# Substitutions in a minibinder against a VapC toxin

The target is a type II toxin-antitoxin system VapC family toxin from Novosphingobium.

Target sequence: MAILIDSSVWIDHFRSPIDAIAGQILAGDVRMHRFVIGELALGSLPDRARFLRFLHALPSIPPSDHEALLAFIGEAALDNKGVGFVDAHLLKACADHGLMLWTHDRRLAEQAERLGLLHTA

Starting binder sequence: SNEVKAGKFMLMDMYNNFLSVYIRYKAGKKLPEEEKRLIKRAEKLSKEYKKLRKRFDENPDSVSDEEIIKAADESIEAIEEIFAYRMRARQ

Predicted complex (target, then binder):
């Protein structure tokens, strides 16, 4: 089962490497999303060019159409759950592409679990 | 600068973690000669970096910035070659 890793997990991995992430990369099970790269790029990325090159080398899921995302937010009752716009894109990407979401954000994890999309390590 | 070093250390820690997991996964398996050479080089450079990093952590003045940044860059390059090898092998 392929997994989509969010910014919170990437940040934790960069600060304190997580063996399971390395293992999933080796297994070919990790998917990237350009909006996750965008979120990470807004943060502090020491040795920025190499970090971005690493992220861009991972297989990527394209973002959803905007109107389809808005419909998904309604259908999945994601309003007023404490999740952001990028989070909604990640949940929809997981639903559309048969992925499980790996996140350390509590509110996002709650919604992913409710939708049957939560990766449990 | 201190920010440059901190960035290299963070990236090196991530790459060393990948190398460590990769070696454990490949332990005991027959490997193509190219893969064996890449792993051997990466292990050697990672070991050299770790010795310098330990010295730096114990006494930052005992290792020049140029020395530790170069060691980090060489080790990262060696591990990136393993990534590139895997991409070629998967096609």
């Amino acid at each position: 089962m392929a997994i989509l890793i969010d910014s919170s997990v990437w940040i934790d991995h960069f600060r304190s490497p997580i063996d399971a992430i390395a293992g999933q990369i080796l297994a070919g099970d990790v998917r990237m999303h350009r909006f996750v790269i965008g979120e990470l790029a807004l943060g502090s990325l020491p040795d920025r060019a190499r970090f971005l090159r690493f992220l861009h080398a991972l297989p990527s899921i394209p973002p959803s159409d905007h109107e389809a995302l808005l419909a998904f937010i309604g259908e999945a009752a994601l309003d007023n759950k404490g999740v952001g716009f990028v989070d909604a894109h990640l949940l929809k990407a997981c639903a559309d592409h048969g992925l499980m979401l790996w996140t350390h954000d509590r509110r996002l994890a709650e919604q992913a679990e409710r939708l049957g999309l939560l990766h449990t390590a | 600068s201190n920010e440059v070093k901190a960035g290299k250390f963070m990236l090196m820690d991530m790459y060393n973690n990948f190398l460590s997991v990769y070696i454990r996964y490949k332990a005991g398996k027959k490997l193509p000669e190219e893969e064996k050479r890449l792993i051997k080089r990466a292990e050697k450079l990672s070991k050299e970096y770790k010795k310098l990093r330990k010295r730096f952590d114990e006494n930052p003045d005992s290792v020049s910035d140029e020395e530790i940044i170069k060691a980090a860059d060489e080790s990262i390059e060696a591990i990136e070659e393993i990534f590139a090898y895997r991409m070629r092998a998967r096609q």

All structures and binding effects described here are computed predictions, not experimental findings.

## L11Y

Leu11, in the binder's first helix, rests against the target's Asp47, Arg50 and Phe51. What happens when it becomes tyrosine?

The substitution is predicted to destabilize the complex greatly, so the starting design remains the baseline. Tyr11 hydrogen-bonds to the backbone of target Pro46 and touches Pro46, Asp47 and Phe51, but leaves Arg50. The new bond probably cannot make up for a bulky, polar-tipped ring in a space suited to leucine.

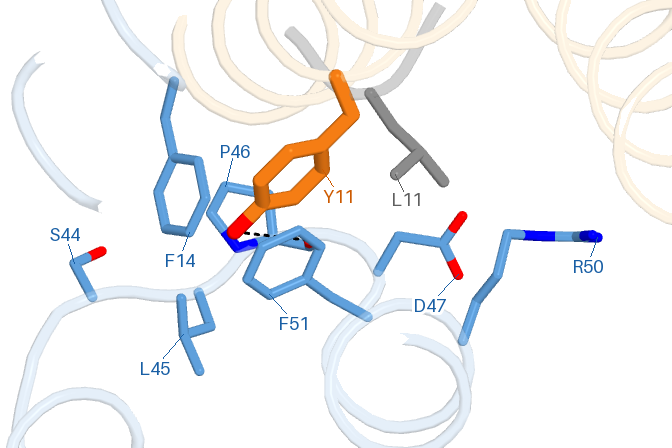
L11Y is shown near target Pro46, Asp47, Arg50 and Phe51, with the old side chain gray, the new one orange and target residues blue. Each close-up shows one of several predicted models, with close polar atoms joined by dashes; only those that persist from model to model count as bonds in the text.

## R86K

In the binder's third helix, Arg86 touches target Leu26 and hydrogen-bonds to its backbone. How does lysine compare?

Predicted stability is essentially unchanged, and the baseline keeps arginine. Lys86 has no lasting contact with the target, which suggests that arginine's interactions here bring little net benefit.

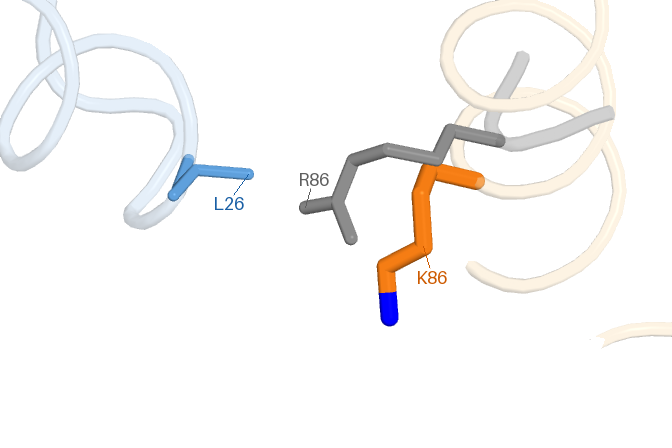
R86K is shown beside target Leu26.

## M14T

Binder Met14, in the first helix, sits among the target's His13, Phe14, Phe51 and Phe54. What does threonine do in its place?

This mutant is predicted to destabilize the complex and is set aside. Thr14 retains only the contact with target Phe14. A short, branched side chain probably cannot fill an aromatic pocket as flexible methionine does.

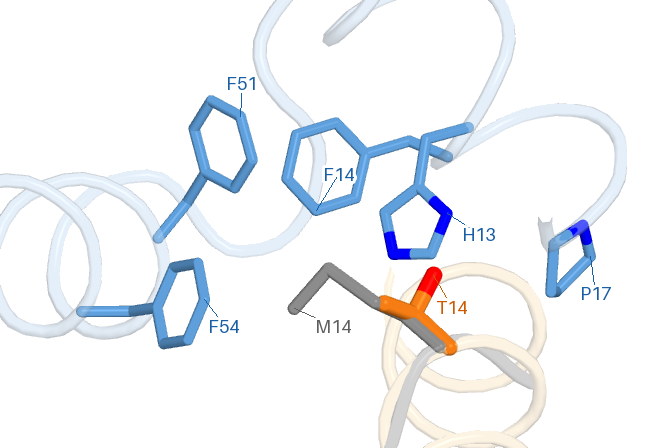
M14T appears among target His13, Phe14, Phe51 and Phe54.

## E77L/E80K

On the binder's third helix, Glu77 grazes target Arg50, while Glu80 forms a salt bridge with it. What follows when they become leucine and lysine, respectively?

A large destabilization is predicted, and neither substitution is kept. Leu77 has no steady partner, and Lys80 only brushes target Arg53 and Ala57. The binder shifts: its Lys8 loses a salt bridge to target Asp47, its Leu11 meets target Phe14, and its Ile76 and Ile79 meet target Phe54. Reversing a charge beside the target's arginines is a plausible cause, though the two substitutions are not tested separately.

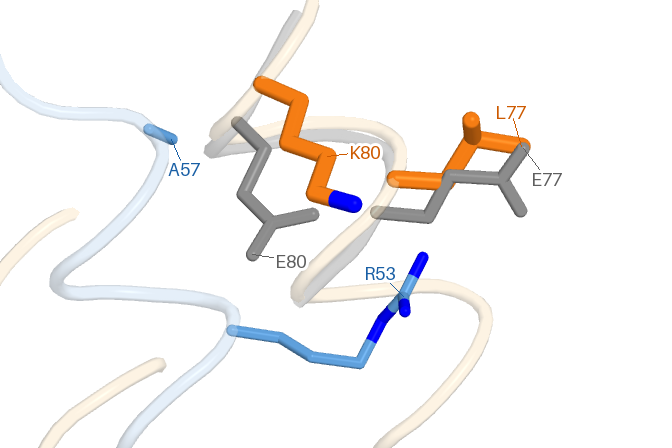
E77L/E80K is shown near target Arg53 and Ala57, with the old binder laid onto the new pose.

## M10K

Met10, in the binder's first helix, lies against target Phe14. How does the complex respond to lysine here?

Lysine is predicted to destabilize it, so methionine stays. Lys10 touches target Pro46 instead of Phe14, while binder Arg90 gains a hydrogen bond to the backbone of target Ala27. The likely cost is trading nonpolar packing on an aromatic ring for a charged group that prefers water.

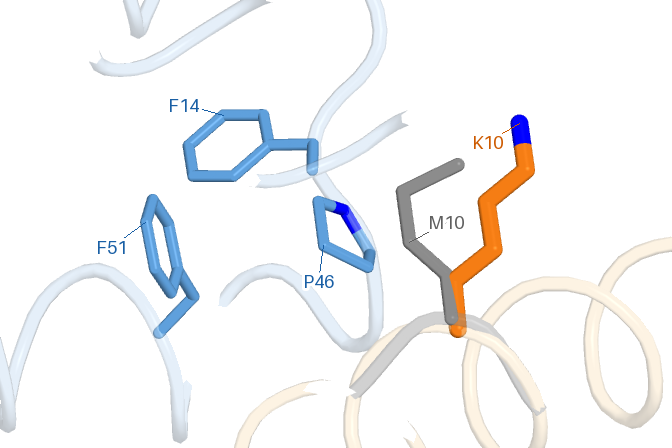
M10K is drawn with target Phe14, Pro46 and Phe51.

## D65E/R86L

Binder Asp65, in the third helix, has no steady target contact, whereas Arg86 touches target Leu26 and bonds to its backbone. What is the effect of glutamate at 65 with leucine at 86?

The pair is predicted to stabilize the complex and becomes the new baseline. Glu65 stays out of contact, and Leu86 only grazes Leu26. Elsewhere, binder Tyr15 meets target Phe54, and binder Arg90 hydrogen-bonds to the backbone of target Ile25. These indirect gains may explain the result, but neither substitution can be credited alone.

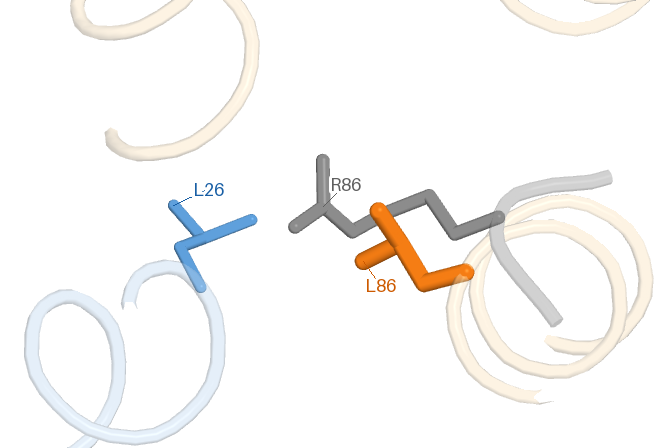
R86L is shown next to target Leu26.

## I69D

Ile69, in the binder's third helix, makes no lasting contact with the target. What does aspartate do there?

The model predicts a less stable complex, and Ile69 is retained. Asp69 has no target partner either, so interface contacts do not explain this. Aspartate is a poor helix former and may unsettle the binder's own fold.

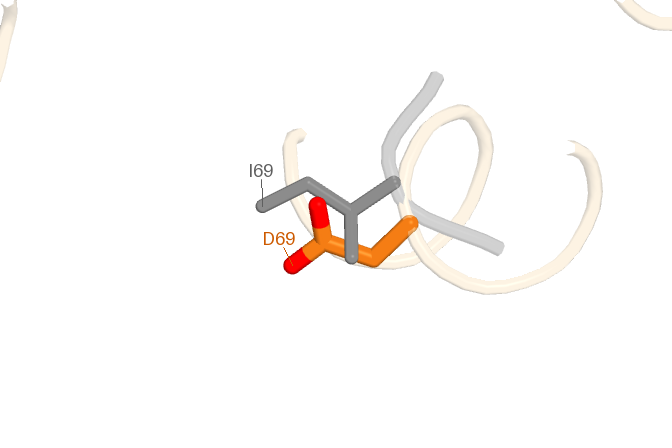
I69D is shown with no target residue close enough to draw.

## Y25G

Binder Tyr25, in the first helix, leans on target Leu26. What happens when glycine removes its side chain?

The complex is predicted to be about as stable as before, and the baseline stands. Gly25 does not engage the target, and binder Tyr15 loses its contact with target Phe54. Both lost contacts therefore appear dispensable.

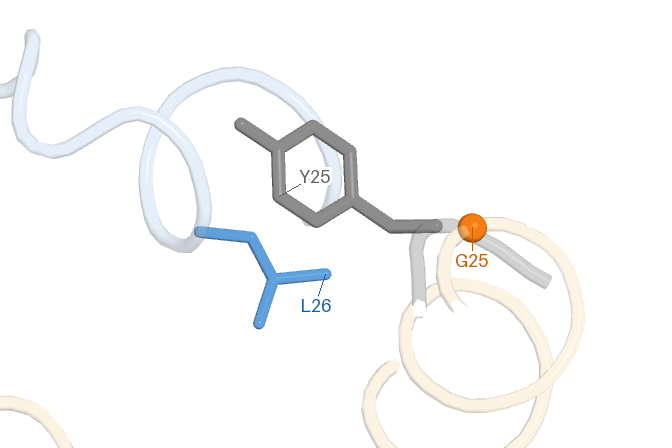
Y25G appears beside target Leu26.

## F18Q/V21I

In the binder's first helix, Phe18 touches target Ala22, Ile25 and Leu26, and Val21 touches target Asp19, Ala22 and Leu26. How does a mutant with Gln18 and Ile21 fare?

It is predicted to destabilize the complex severely and is dropped. Ile21 keeps valine's partners, but Gln18 reaches only Ala22. Binder Arg24 loses its salt bridge to target Asp19, and binder Tyr25 and Phe83 lose target Leu26 and Phe54, respectively. A polar amide replacing a ring on a hydrophobic patch seems the likelier cause, although V21I may contribute.

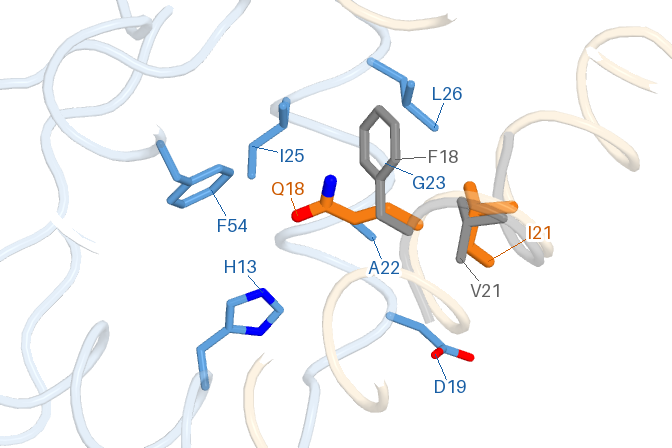
F18Q/V21I is drawn with target Asp19, Ala22, Ile25 and Leu26.

## F18L/R90S

Binder Phe18 covers target Ala22, Ile25 and Leu26. Binder Arg90, in the third helix, hydrogen-bonds to the backbones of target Ile25 and Leu26 and touches Gly28. What if they become leucine and serine?

Together they are predicted to destabilize the complex, leaving the baseline as it is. Leu18 keeps Ala22 and Leu26 but misses Ile25, and Ser90 has no steady contact. Binder Tyr15 and Phe83 leave target Phe54, and binder Lys8 stops packing against target Asp47. Both new side chains may be too short, and their shares of the loss are unknown.

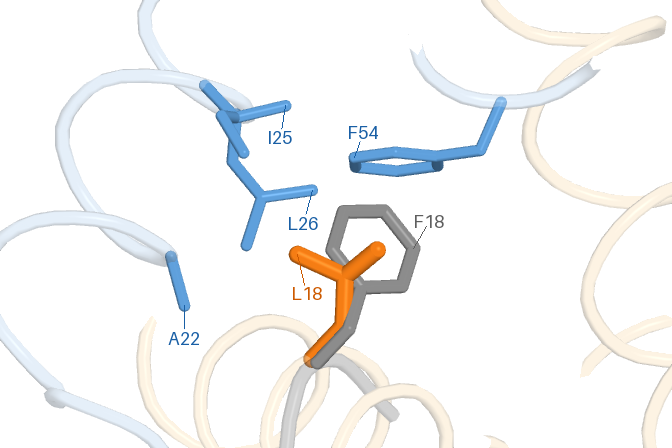
F18L is shown with target Ala22, Ile25, Leu26 and Phe54.

## E80D/F83P

Binder Glu80 forms salt bridges with target Arg50 and Arg53. One turn along, Phe83 nestles against target Ile25, Phe54, Ala57 and Leu58. What comes of aspartate at 80 and proline at 83?

The prediction is a much less stable complex, and the mutant is discarded. Neither new residue holds a target contact, and binder Arg90 loses its bond to target Ile25. Aspartate keeps the charge but may lack the reach, while proline removes the ring and probably distorts the helix.

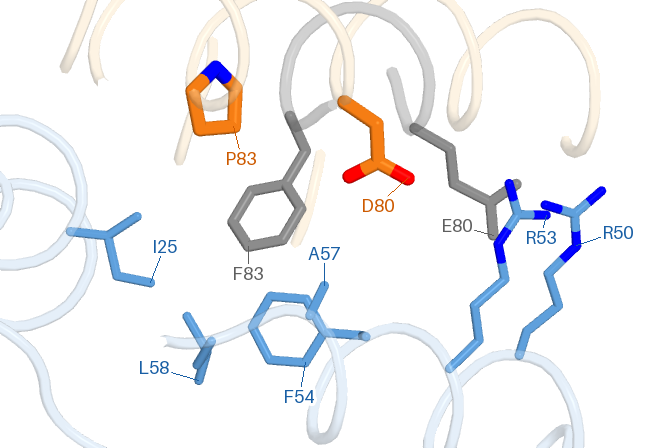
E80D/F83P appears with target Ile25, Arg50, Arg53, Phe54, Ala57 and Leu58.

## F18M/R90E

Binder Phe18 sits on target Ala22, Ile25 and Leu26, while binder Arg90 bonds to the nearby target backbone and touches Gly28. How do methionine at 18 and glutamate at 90 compare?

They are predicted to destabilize the complex sharply and are not carried forward. Met18 contacts target Phe54 instead of the original patch, binder Phe83 loses Phe54, and Glu90 merely skims Gly28. Uncovering the hydrophobic patch is a plausible cause. Glutamate also cannot donate arginine's hydrogen bonds, but this mutant does not show whether that matters.

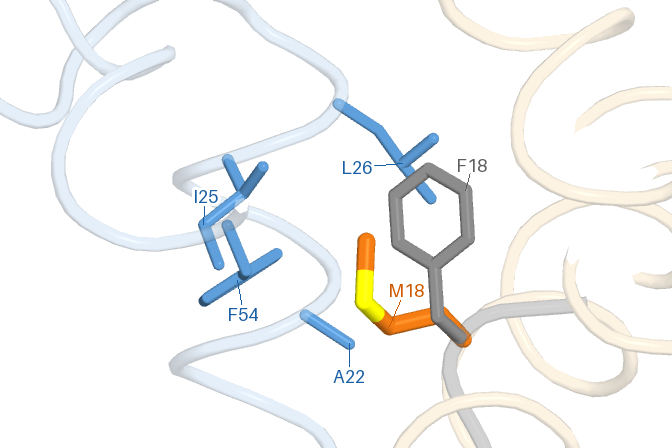
F18M is drawn with target Ala22, Ile25, Leu26 and Phe54.

## V21T

Binder Val21 touches target Asp19, Ala22 and Leu26. What does threonine, similar in shape but polar, do here?

Little change in stability is predicted, and valine stays in the baseline. Thr21 keeps Ala22 and Leu26. Binder Arg24 loses its salt bridge to target Asp19, but binder Asp13 meets target Pro17, and binder Asp73 is no longer close to the like-charged target Asp47. These changes may roughly cancel.

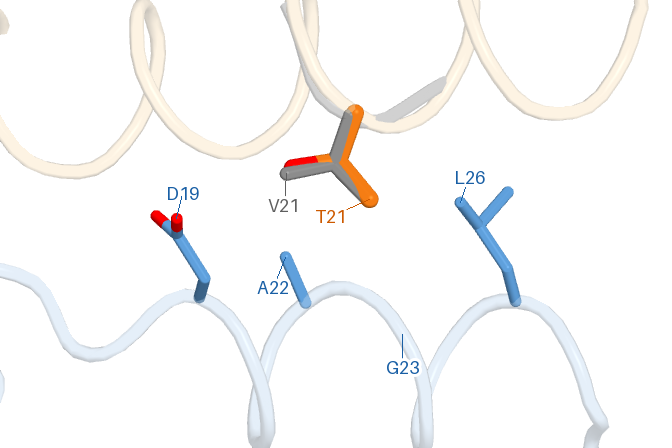
V21T is shown near target Asp19, Ala22 and Leu26.

## M10F

In the current baseline, binder Met10 touches both Phe14 and Pro46 of the target. What is the effect of phenylalanine?

This substitution is predicted to destabilize the complex and is not adopted. Phe10 keeps target Phe14 but loses Pro46, the reverse of lysine. Methionine's flexible, nonpolar chain seems better able to span the two.

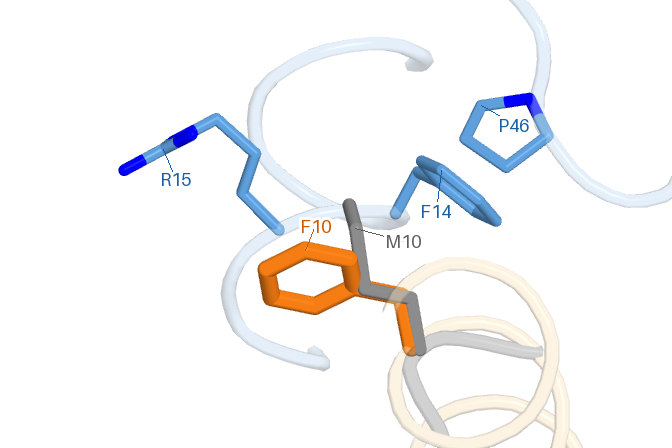
M10F appears with target Phe14, Arg15 and Pro46.

## M14W

Binder Met14 is surrounded by target His13, Phe14, Phe51 and Phe54. How does tryptophan fare among these rings?

Strong destabilization is predicted, so Met14 remains. Trp14 hydrogen-bonds to His13 and touches His13 and Phe54, but loses Phe14 and Phe51. Binder Lys8 and Tyr15 also lose their packing against target Asp47 and Phe54, respectively. With threonine apparently too small and tryptophan too bulky, the pocket seems selective for size and shape.

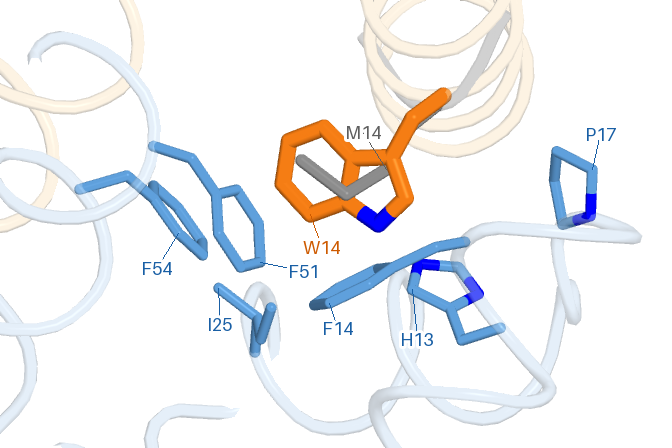
M14W is shown among target His13, Phe14, Phe51 and Phe54.

## I76L

Ile76, in the binder's third helix, rests on target Arg50. What happens with its isomer, leucine?

Leucine is predicted to stabilize the complex and joins the baseline. Leu76 still touches Arg50, binder Glu80 now packs against that arginine too, and binder Leu11 reaches target Pro46. Binder Tyr15 and Val21 lose target Phe54 and Leu26, respectively, and binder Glu77 loses a salt bridge to Arg50. The contacts give no clear explanation, though leucine's greater preference for helices may help.

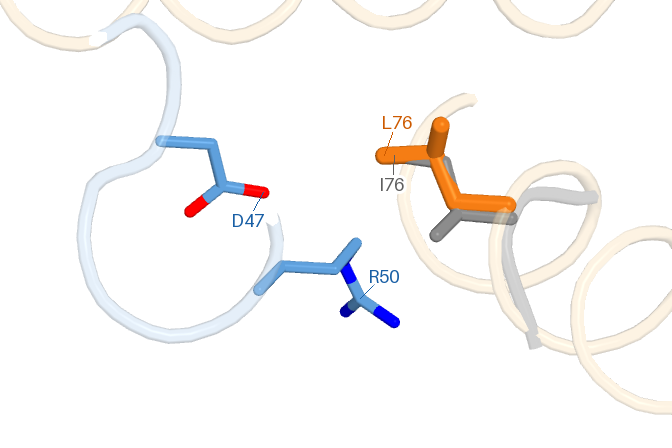
I76L is drawn with target Asp47 and Arg50.

## I69D with Leu76 present

Binder Ile69 still has no steady target partner. How does aspartate fare on the updated baseline?

It is again predicted to destabilize the complex and is left out. Asp69 makes no lasting contact, while binder Lys8 stops packing against target Asp47 and moves away from the like-charged target Arg50. The repeated result is consistent with a role for Ile69 within the binder itself.

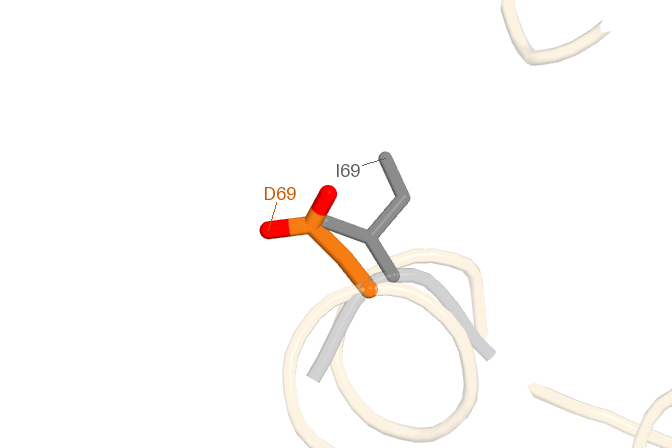
I69D appears without target residues, as none is near enough to draw.

## F83M/R90E

Binder Phe83 contacts target Ile25, Phe54, Ala57 and Leu58, and binder Arg90 bonds to the backbones of target Ile25 and Leu26 and touches Gly28. What follows from methionine at 83 and glutamate at 90?

Predicted stability hardly moves, and the baseline is retained. Met83 touches only Phe54, and Glu90 just brushes Gly28, so the contacts do not explain this tolerance. Methionine may preserve the packing that matters most. The result also hints that F18M drives the loss in F18M/R90E, although the baselines differ.

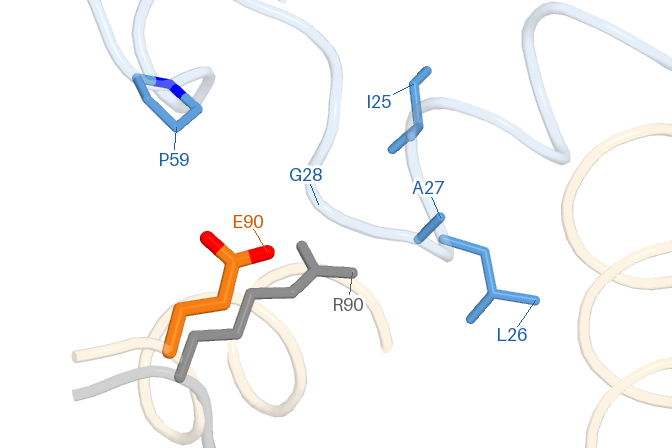
R90E is shown near target Ile25, Leu26, Ala27 and Gly28.

## V21N/Y25E

Binder Val21 now touches target Asp19 and Ala22, and binder Tyr25 lies on target Leu26. What do asparagine at 21 and glutamate at 25 do together?

They are predicted to stabilize the complex, and both are kept. Asn21 hydrogen-bonds to Asp19 and still touches Ala22, while Glu25 only grazes Leu26. Binder Tyr15 gains target Arg50, binder Phe18 loses Ala22, and binder Arg24 loses its salt bridge to Asp19. An amide donor plausibly suits the target's carboxylate better than valine does, but its effect cannot be separated from that of Y25E.

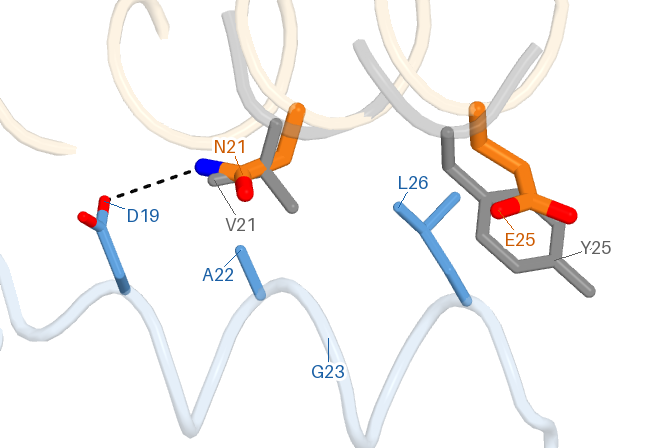
V21N/Y25E is drawn with target Asp19, Ala22 and Leu26.

## The resulting design and what the target favors

The best design overall carries V21N/Y25E/D65E/I76L/R86L and is predicted to form a far more stable complex than the starting binder, with a confidently modelled interface.

Final sequence: SNEVKAGKFMLMDMYNNFLSNYIREKAGKKLPEEEKRLIKRAEKLSKEYKKLRKRFDENPDSVSEEEIIKAADESLEAIEEIFAYLMRARQ

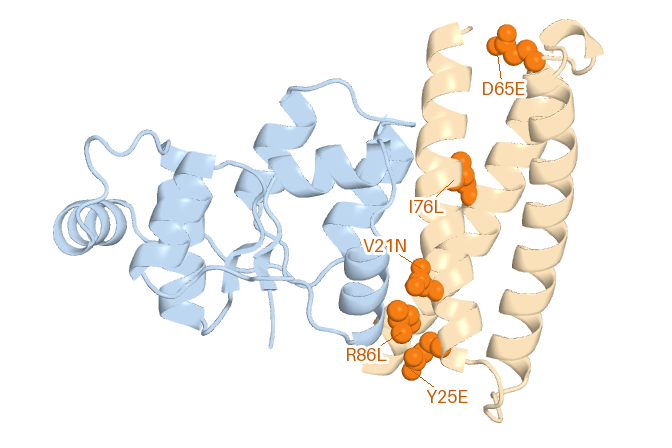
The whole final complex is shown with the target pale blue, the binder pale orange and side chains that differ from the start as orange spheres.

The predictions favor a closely fitted hydrophobic face on the binder's first helix. Met10 spans target Phe14 and Pro46, Leu11 lies against target Arg50 and Phe51, Met14 fills the aromatic pocket, and Phe18 covers target Ile25 and Leu26. Beside this face, binder position 21 accepts polar side chains, with asparagine bonding to target Asp19, and position 25 needs no ring.

On the binder's third helix, they favor leucine at 76 against target Arg50, glutamate at 80 reaching target Arg50 and Arg53, and a sizeable nonpolar residue at 83 against target Phe54. Hydrogen bonds from binder positions 86 and 90 to the target backbone appear optional.

The predictions argue against resizing or adding polarity to binder residues 10, 11 and 14, and against aspartate at 69, even though it lies outside the interface. Paired substitutions also caution against replacing Phe18, shortening Glu80 or reversing its charge, and placing proline at 83.